Reshaping a nanobody against a DUF924 domain-containing protein

The nanobody covered a largely helical surface of its target, a DUF924 domain-containing protein, where leucine, isoleucine and aromatic side chains lay among polar and charged ones. All structures and outcomes here were computed by prediction, not measured.

Target sequence: MPLAEILLLDQFTRNIFRGQPRAFAGDARALALAQGLVASGADRALTTIERWFAYLPFEHAESLALQDESVRLFGALAAEDGRLADALDYAERHRDVIRRFGRFPHRNAVLGRTSTAAEQEYLAQPGAGF

Starting nanobody: QVQLQESGGGLVQAGGSLRLSCAASGRTDNIIFMGWFRQAPGKEREFVAAIFSFTGGRKYVDSVKGRFTISRDNSKNTVYLEMNSLKPEDTAVYYCGALVFELGGDHLSEAKFYWGQGTQVTVSS

This is the structural model for those sequences.
Amino acid sequence: MPLAEILLLDQFTRNIFRGQPRAFAGDARALALAQGLVASGADRALTTIERWFAYLPFEHAESLALQDESVRLFGALAAEDGRLADALDYAERHRDVIRRFGRFPHRNAVLGRTSTAAEQEYLAQPGAGF
Amino acid sequence: QVQLQESGGGLVQAGGSLRLSCAASGRTDNIIFMGWFRQAPGKEREFVAAIFSFTGGRKYVDSVKGRFTISRDNSKNTVYLEMNSLKPEDTAVYYCGALVFELGGDHLSEAKFYWGQGTQVTVSS
Repeated sequence: MPLAEILLLDQFTRNIFRGQPRAFAGDARALALAQGLVASGADRALTTIERWFAYLPFEHAESLALQDESVRLFGALAAEDGRLADALDYAERHRDVIRRFGRFPHRNAVLGRTSTAAEQEYLAQPGAGF
Repeated sequence: QVQLQESGGGLVQAGGSLRLSCAASGRTDNIIFMGWFRQAPGKEREFVAAIFSFTGGRKYVDSVKGRFTISRDNSKNTVYLEMNSLKPEDTAVYYCGALVFELGGDHLSEAKFYWGQGTQVTVSS
């Protein structure tokens, strides 16, 4: 059951290991599972709510190519279920950050990454880091 | 919006059995899964077992497969963990957890976890 593992790798880790690098340690595996679901078409057997969470590994990826896929998937999802229009907006906001910086600056401190001056300016804004 | 109440913990000898219960109340229609997690002293909370609302699928950590069984009642608001062949390493506080989605909330890339108070399971040699 790939969705079960995605939720443990992507969601549980963030809840339990908040403020630690380990919060993100499952992201690569969660992404691989999500990519497999999409490539096989097995995601189409899920409800729209389930697909919302099955696609979050794309939204969490520090890659513009994967962020483009995220917005495509959430776009189709929101077109099918208007209740998820805000989830699409959120995916678009994530892509804007990756388009600008190539990574999520709000993770820098936790991951021991030095922020650039531009990233520091972004992080000083209200609502940075979502 | 979701409250979780555990029961059924206690002291048992190795090889024994216990049954944990978790009753959910509040807005239970938004639960993605309910499950059991455990935390031994000095250790991180770890996943044990879950049952998924939409598929009814079950997931177990490898160390409990064949010994623990997760199930739910007909209302789907109460989840049980039947623990058999208990070992001293199963000693922990067991938490009921529920992963909940919220439409129109501010956690659109992260579902909310709701946790019970925990119930102590102690397995003596």

Numbering runs sequentially along each chain, without an antibody scheme. Initially, the binder's framework residues Phe37, Phe47 and Trp115 covered target Leu8, Phe12 and Ile16. Its CDR1 and CDR2 loops met target Ala4, Leu7, Glu50 and Phe53, while CDR3 reached across target Trp52 to Tyr90. Each variant carried substitutions in the running best, at first this starting design.

The histidine 107 to glycine, serine 109 to isoleucine variant was dropped, with far weaker predicted binding. Binder Ser109 had made backbone hydrogen bonds to target Gln11 and His60. The pose shifted, and Ile109 instead lay against target Trp52, Arg83 and Leu84, while binder Leu99 and Phe101 lost hydrophobic contacts.

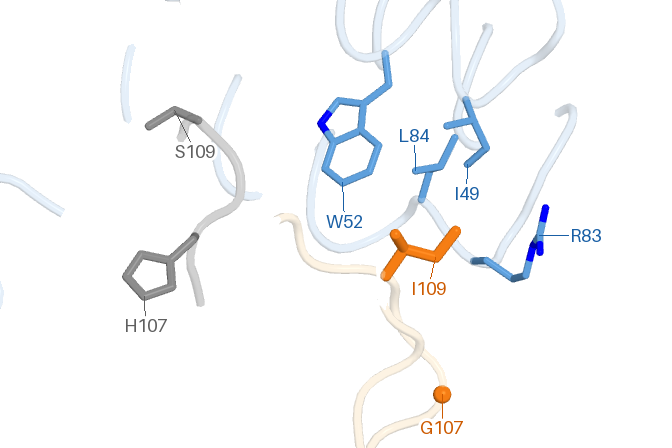
Serine 109 to isoleucine and histidine 107 to glycine (old side chains gray, new orange) near target Trp52, Arg83 and Leu84 (blue), with the old binder overlaid on the new pose. Only one of the repeated predictions is pictured each time, with dashes for its possible hydrogen bonds; the discussion ignores those that don't recur across predictions.

Predicted binding deteriorated after phenylalanine 33 to valine and threonine 55 to isoleucine. Binder residue 33 exchanged target Leu7 for Phe12, and Ile55 gained a backbone hydrogen bond to target Glu50, but neighbouring Phe54 left target Ile49. The lost packing may have outweighed the gains.

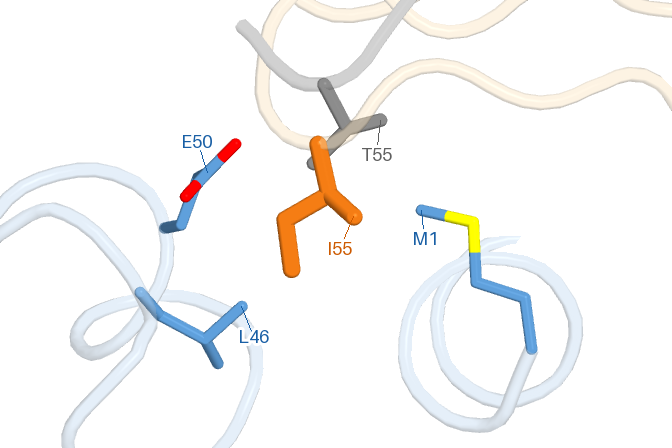
Threonine 55 to isoleucine beside target Met1, Leu46 and Glu50.

Histidine 107 to glycine alone read as a large loss in predicted affinity. Neither side chain touched the target steadily, yet binder Leu108 and Ser109 lost backbone hydrogen bonds to target Trp52 and Gln11. Glycine's flexibility may have unsettled CDR3, suggesting that a residue can matter through its neighbours.

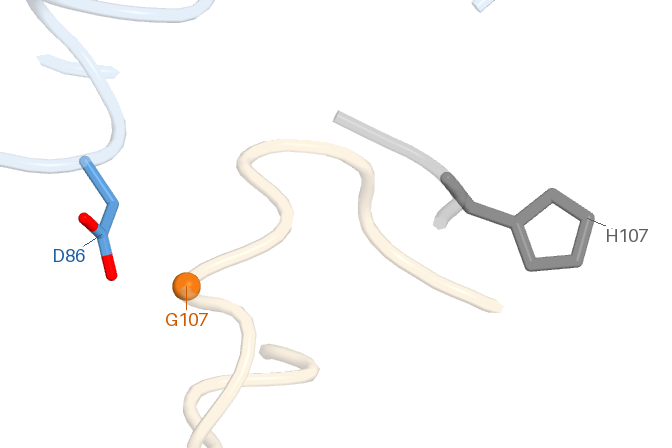
Histidine 107 to glycine near target Asp86, with the old binder overlaid.

With serine 109 to leucine, the binder was expected to bind far less tightly. Leucine settled against target Trp52 and Leu84, giving up the bonds to target Gln11 and His60. The pose moved and binder Glu110 lost its salt bridge to target Arg18, so the cost probably reflected a wider rearrangement.

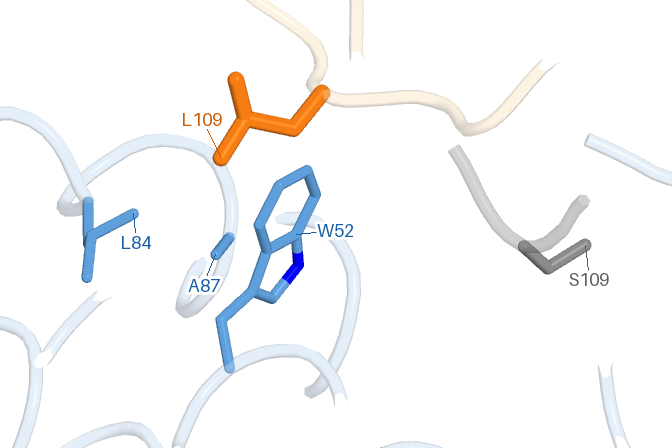
Serine 109 to leucine near target Trp52, Leu84 and Ala87, with the old binder overlaid.

Together, glutamate 102 to arginine, glycine 104 to leucine and serine 109 to proline destabilized the modelled complex. Binder positions 102 and 104 only grazed the target before and after. Pro109 moved to target Trp52, Asp86 and Ala87, and the loop again lost hydrogen bonds and its salt bridge.

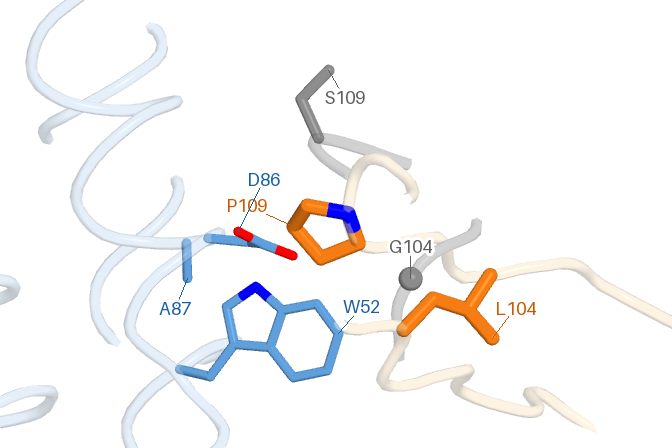
Serine 109 to proline and glycine 104 to leucine near target Trp52, Asp86 and Ala87, with the old binder overlaid.

The phenylalanine 33 to methionine, phenylalanine 52 to leucine and serine 109 to isoleucine variant was predicted to bind better and became the running best. Flexible Met33 reached target Ala4 and Leu8 as well as Leu7, while the smaller Leu52 traded target Met1 and Leu7 for Leu3, keeping Ala4. Ile109 lay against target Tyr90, His94 and Phe130. No substitution could take sole credit, but serine's hydrogen bonds were evidently dispensable in this setting.

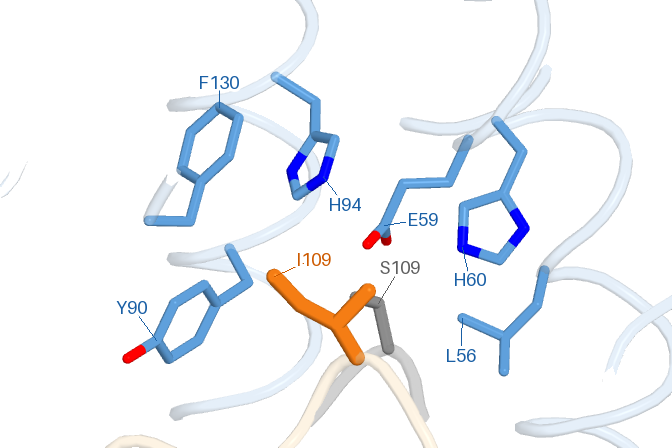
Serine 109 to isoleucine among target His60, Tyr90, His94 and Phe130.

After leucine 52 to tyrosine, arginine 58 to leucine and leucine 99 to tryptophan, predicted binding deteriorated sharply. The binder could not be placed reliably, so no new contacts explained the result. Its leucines had rested on target Leu3, Ala4, Leu7 and Gln11, where larger rings may have been hard to accommodate together.

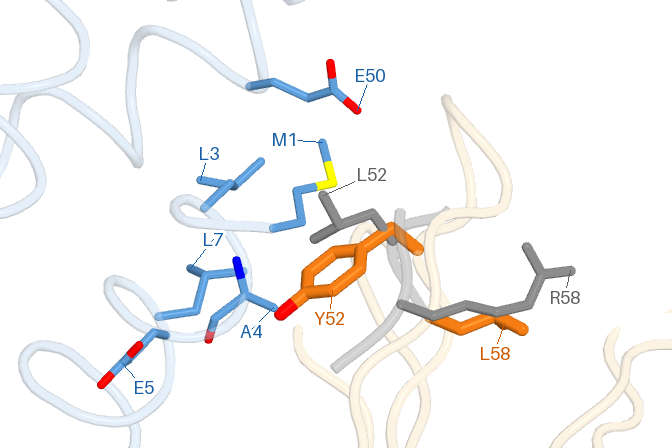
Leucine 52 to tyrosine and arginine 58 to leucine near target Met1, Leu3 and Ala4.

Leucine 52 to phenylalanine with phenylalanine 54 to glutamate amounted to a large loss in computed affinity. Phe52 regained its original contacts, but binder Ile32 and Met33 lost some of theirs. Whereas Phe54 had covered target Thr47, Ile49 and Glu50, Glu54 merely brushed Glu50, plausibly repelled by its like charge.

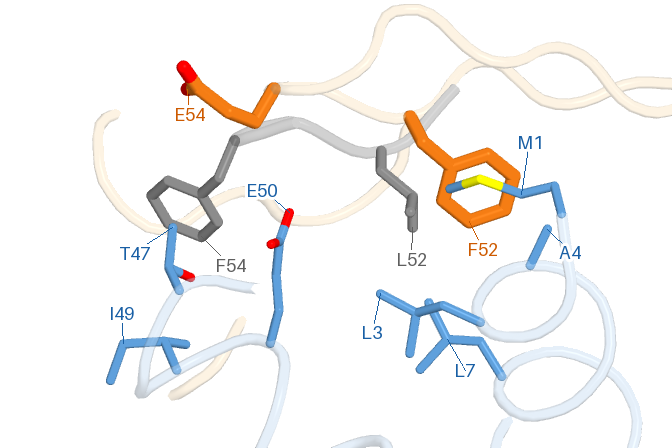
Leucine 52 to phenylalanine and phenylalanine 54 to glutamate near target Ala4, Leu7 and Glu50.

With leucine 52 to valine, lysine 59 to glutamate and phenylalanine 101 to isoleucine, much weaker binding was expected. Ile101 kept the same partners, target Ile49, Trp52 and Phe53, while Val52 lost target Leu3. The likeliest liability was Glu59, which replaced a salt bridge to target Glu5 with neighbouring negative charges.

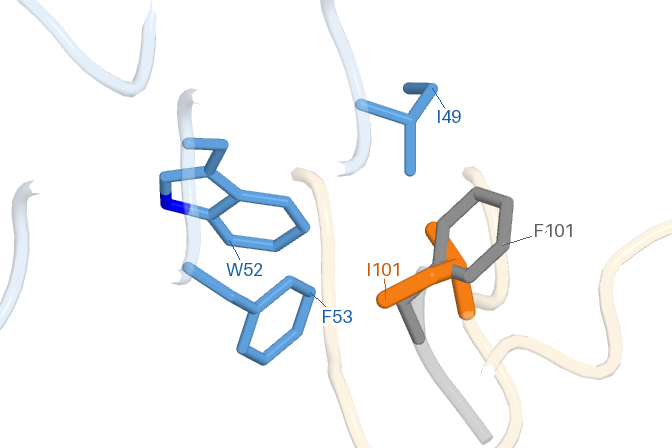
Phenylalanine 101 to isoleucine against target Ile49, Trp52 and Phe53.

Arginine 58 to valine, isoleucine 109 to asparagine and glutamate 110 to leucine left the complex's predicted stability about unchanged and were not retained. Binder position 58 stayed peripheral, and Asn109 made no steady contact. Possibly in compensation, Leu110 found target Trp52, Phe53 and Leu56, and binder His107 took over target Tyr90 and His94.

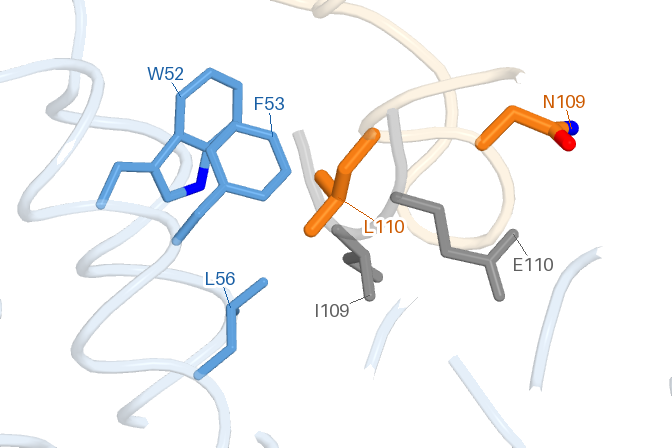
Isoleucine 109 to asparagine and glutamate 110 to leucine near target Trp52, Phe53 and Leu56, with the old binder overlaid.

The phenylalanine 54 to arginine variant was predicted to bind better and became the running best. Arginine gave up target Ile49 but stayed against Thr47 and Glu50, adding a salt bridge to Glu50 and a hydrogen bond to the backbone of target Ala45. Its long chain and positive tip apparently supplied both packing and charge complementarity, which glutamate had not.

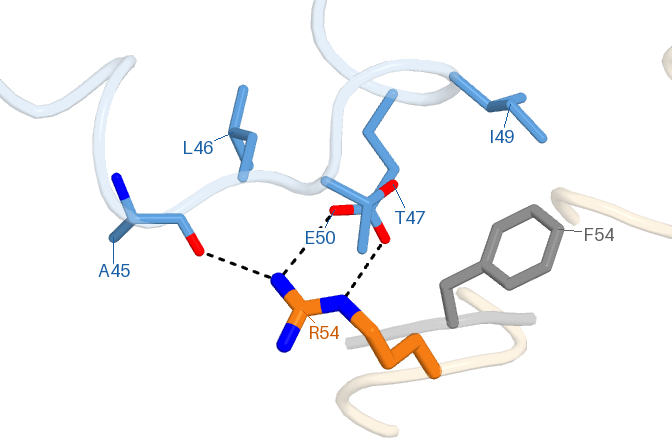
Phenylalanine 54 to arginine beside target Ala45, Thr47 and Glu50.

Following isoleucine 32 to phenylalanine, leucine 99 to aspartate and leucine 103 to glutamine, modelled binding deteriorated greatly. Phe32 added target Ile49, and Gln103 kept target Arg83. Leu99, however, had contacted target Leu7, Gln11 and Phe53, whereas Asp99 met only target Phe12. Taking a carboxylate out of water into such oily surroundings was probably costly.

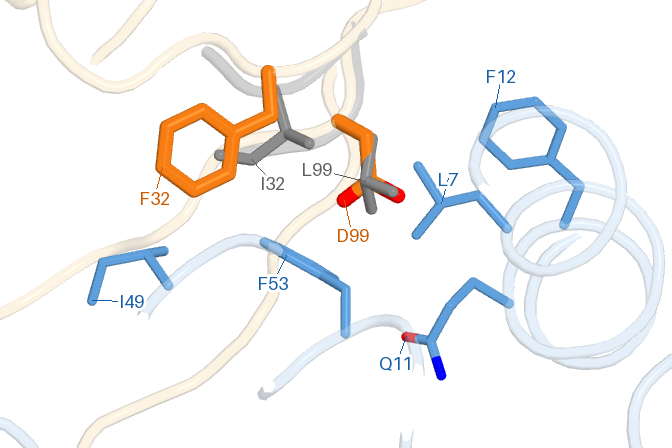
Leucine 99 to aspartate and isoleucine 32 to phenylalanine near target Leu7, Phe12 and Phe53.

Leucine 108 to valine made no real difference to predicted affinity and was set aside. In the running best, leucine only skimmed target Tyr90, so little was apparently lost when valine made no steady contact.

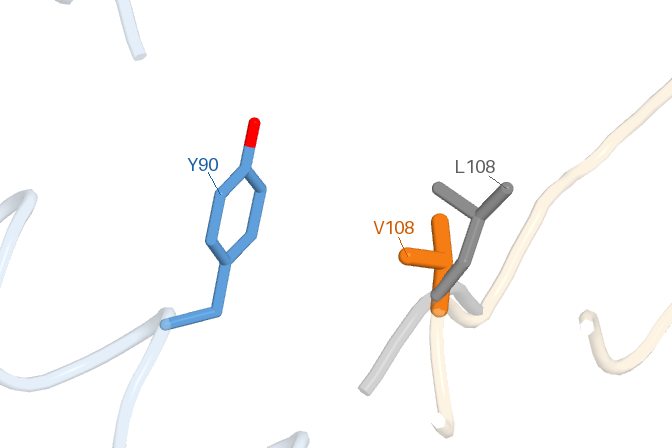
Leucine 108 to valine near target Tyr90.

With arginine 54 to methionine and phenylalanine 101 to tryptophan, the binder was expected to bind less tightly. Neutral Met54 still touched target Glu50 but lacked arginine's salt bridge and hydrogen bond. Trp101 kept target Ile49 and Phe53 while exchanging Trp52 and Leu84 for Arg83. Either substitution could have contributed.

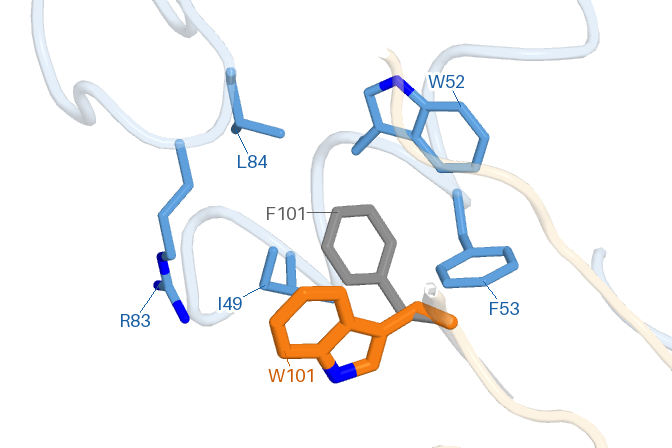
Phenylalanine 101 to tryptophan among target Ile49, Trp52, Phe53 and Arg83.

Leucine 108 to glycine with phenylalanine 113 to isoleucine stabilized the predicted complex, and both were kept. Ile113 retained target Gln11, Phe12 and Asn15, and Gly108 stayed marginal. Binder His107 gained target Tyr90, but binder Phe101 and Ile109 lost some packing, so the contacts did not clearly explain the gain.

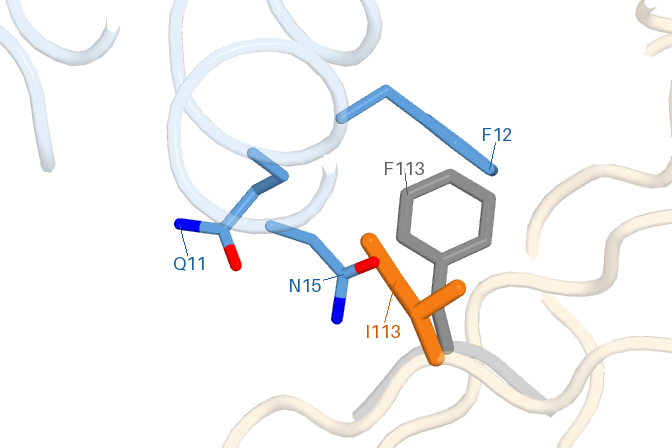
Phenylalanine 113 to isoleucine against target Gln11, Phe12 and Asn15.

This variant was the best overall, predicted to bind far better than the starting design through a confidently modelled interface. It carried the new residues Met33, Leu52, Arg54, Gly108, Ile109 and Ile113.

Final nanobody: QVQLQESGGGLVQAGGSLRLSCAASGRTDNIIMMGWFRQAPGKEREFVAAILSRTGGRKYVDSVKGRFTISRDNSKNTVYLEMNSLKPEDTAVYYCGALVFELGGDHGIEAKIYWGQGTQVTVSS

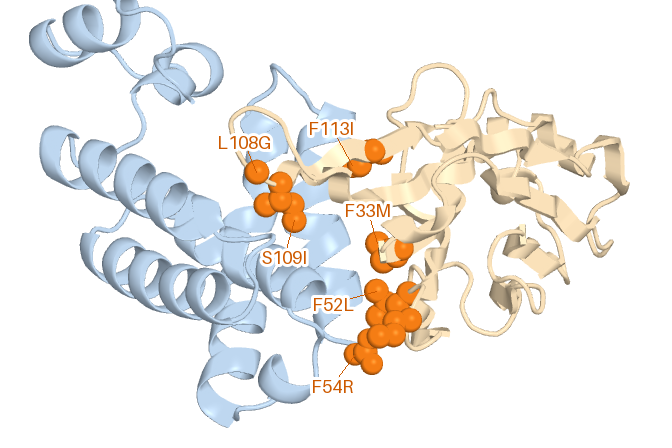
The final complex, with the target pale blue, the binder pale orange and the substituted side chains as orange spheres.

Against this target, the predictions favored a hydrophobic core supported by complementary charges. Binder Met33, Phe37, Phe47, Leu52, Leu99, Ile113 and Trp115 covered the helical surface from target Leu3 to Ile16, while binder Ile32, Phe101, Ile109 and Ala111 covered the patch around target Trp52 and Phe53. Nonaromatic hydrophobic side chains served well at binder positions 33, 52 and 113, though only as parts of combined substitutions. Positive side chains at binder positions 54 and 59 matched target Glu50 and Glu5, with the clearest evidence for Arg54.

The predictions disfavored variants with acidic residues at binder positions 54, 59 or 99, or tryptophan at 99 or 101, although none of these was tested alone. In CDR3 they favored keeping His107 over glycine, tolerated smaller residues at 108, and accepted a larger hydrophobic side chain at 109 only alongside the changes at 33 and 52.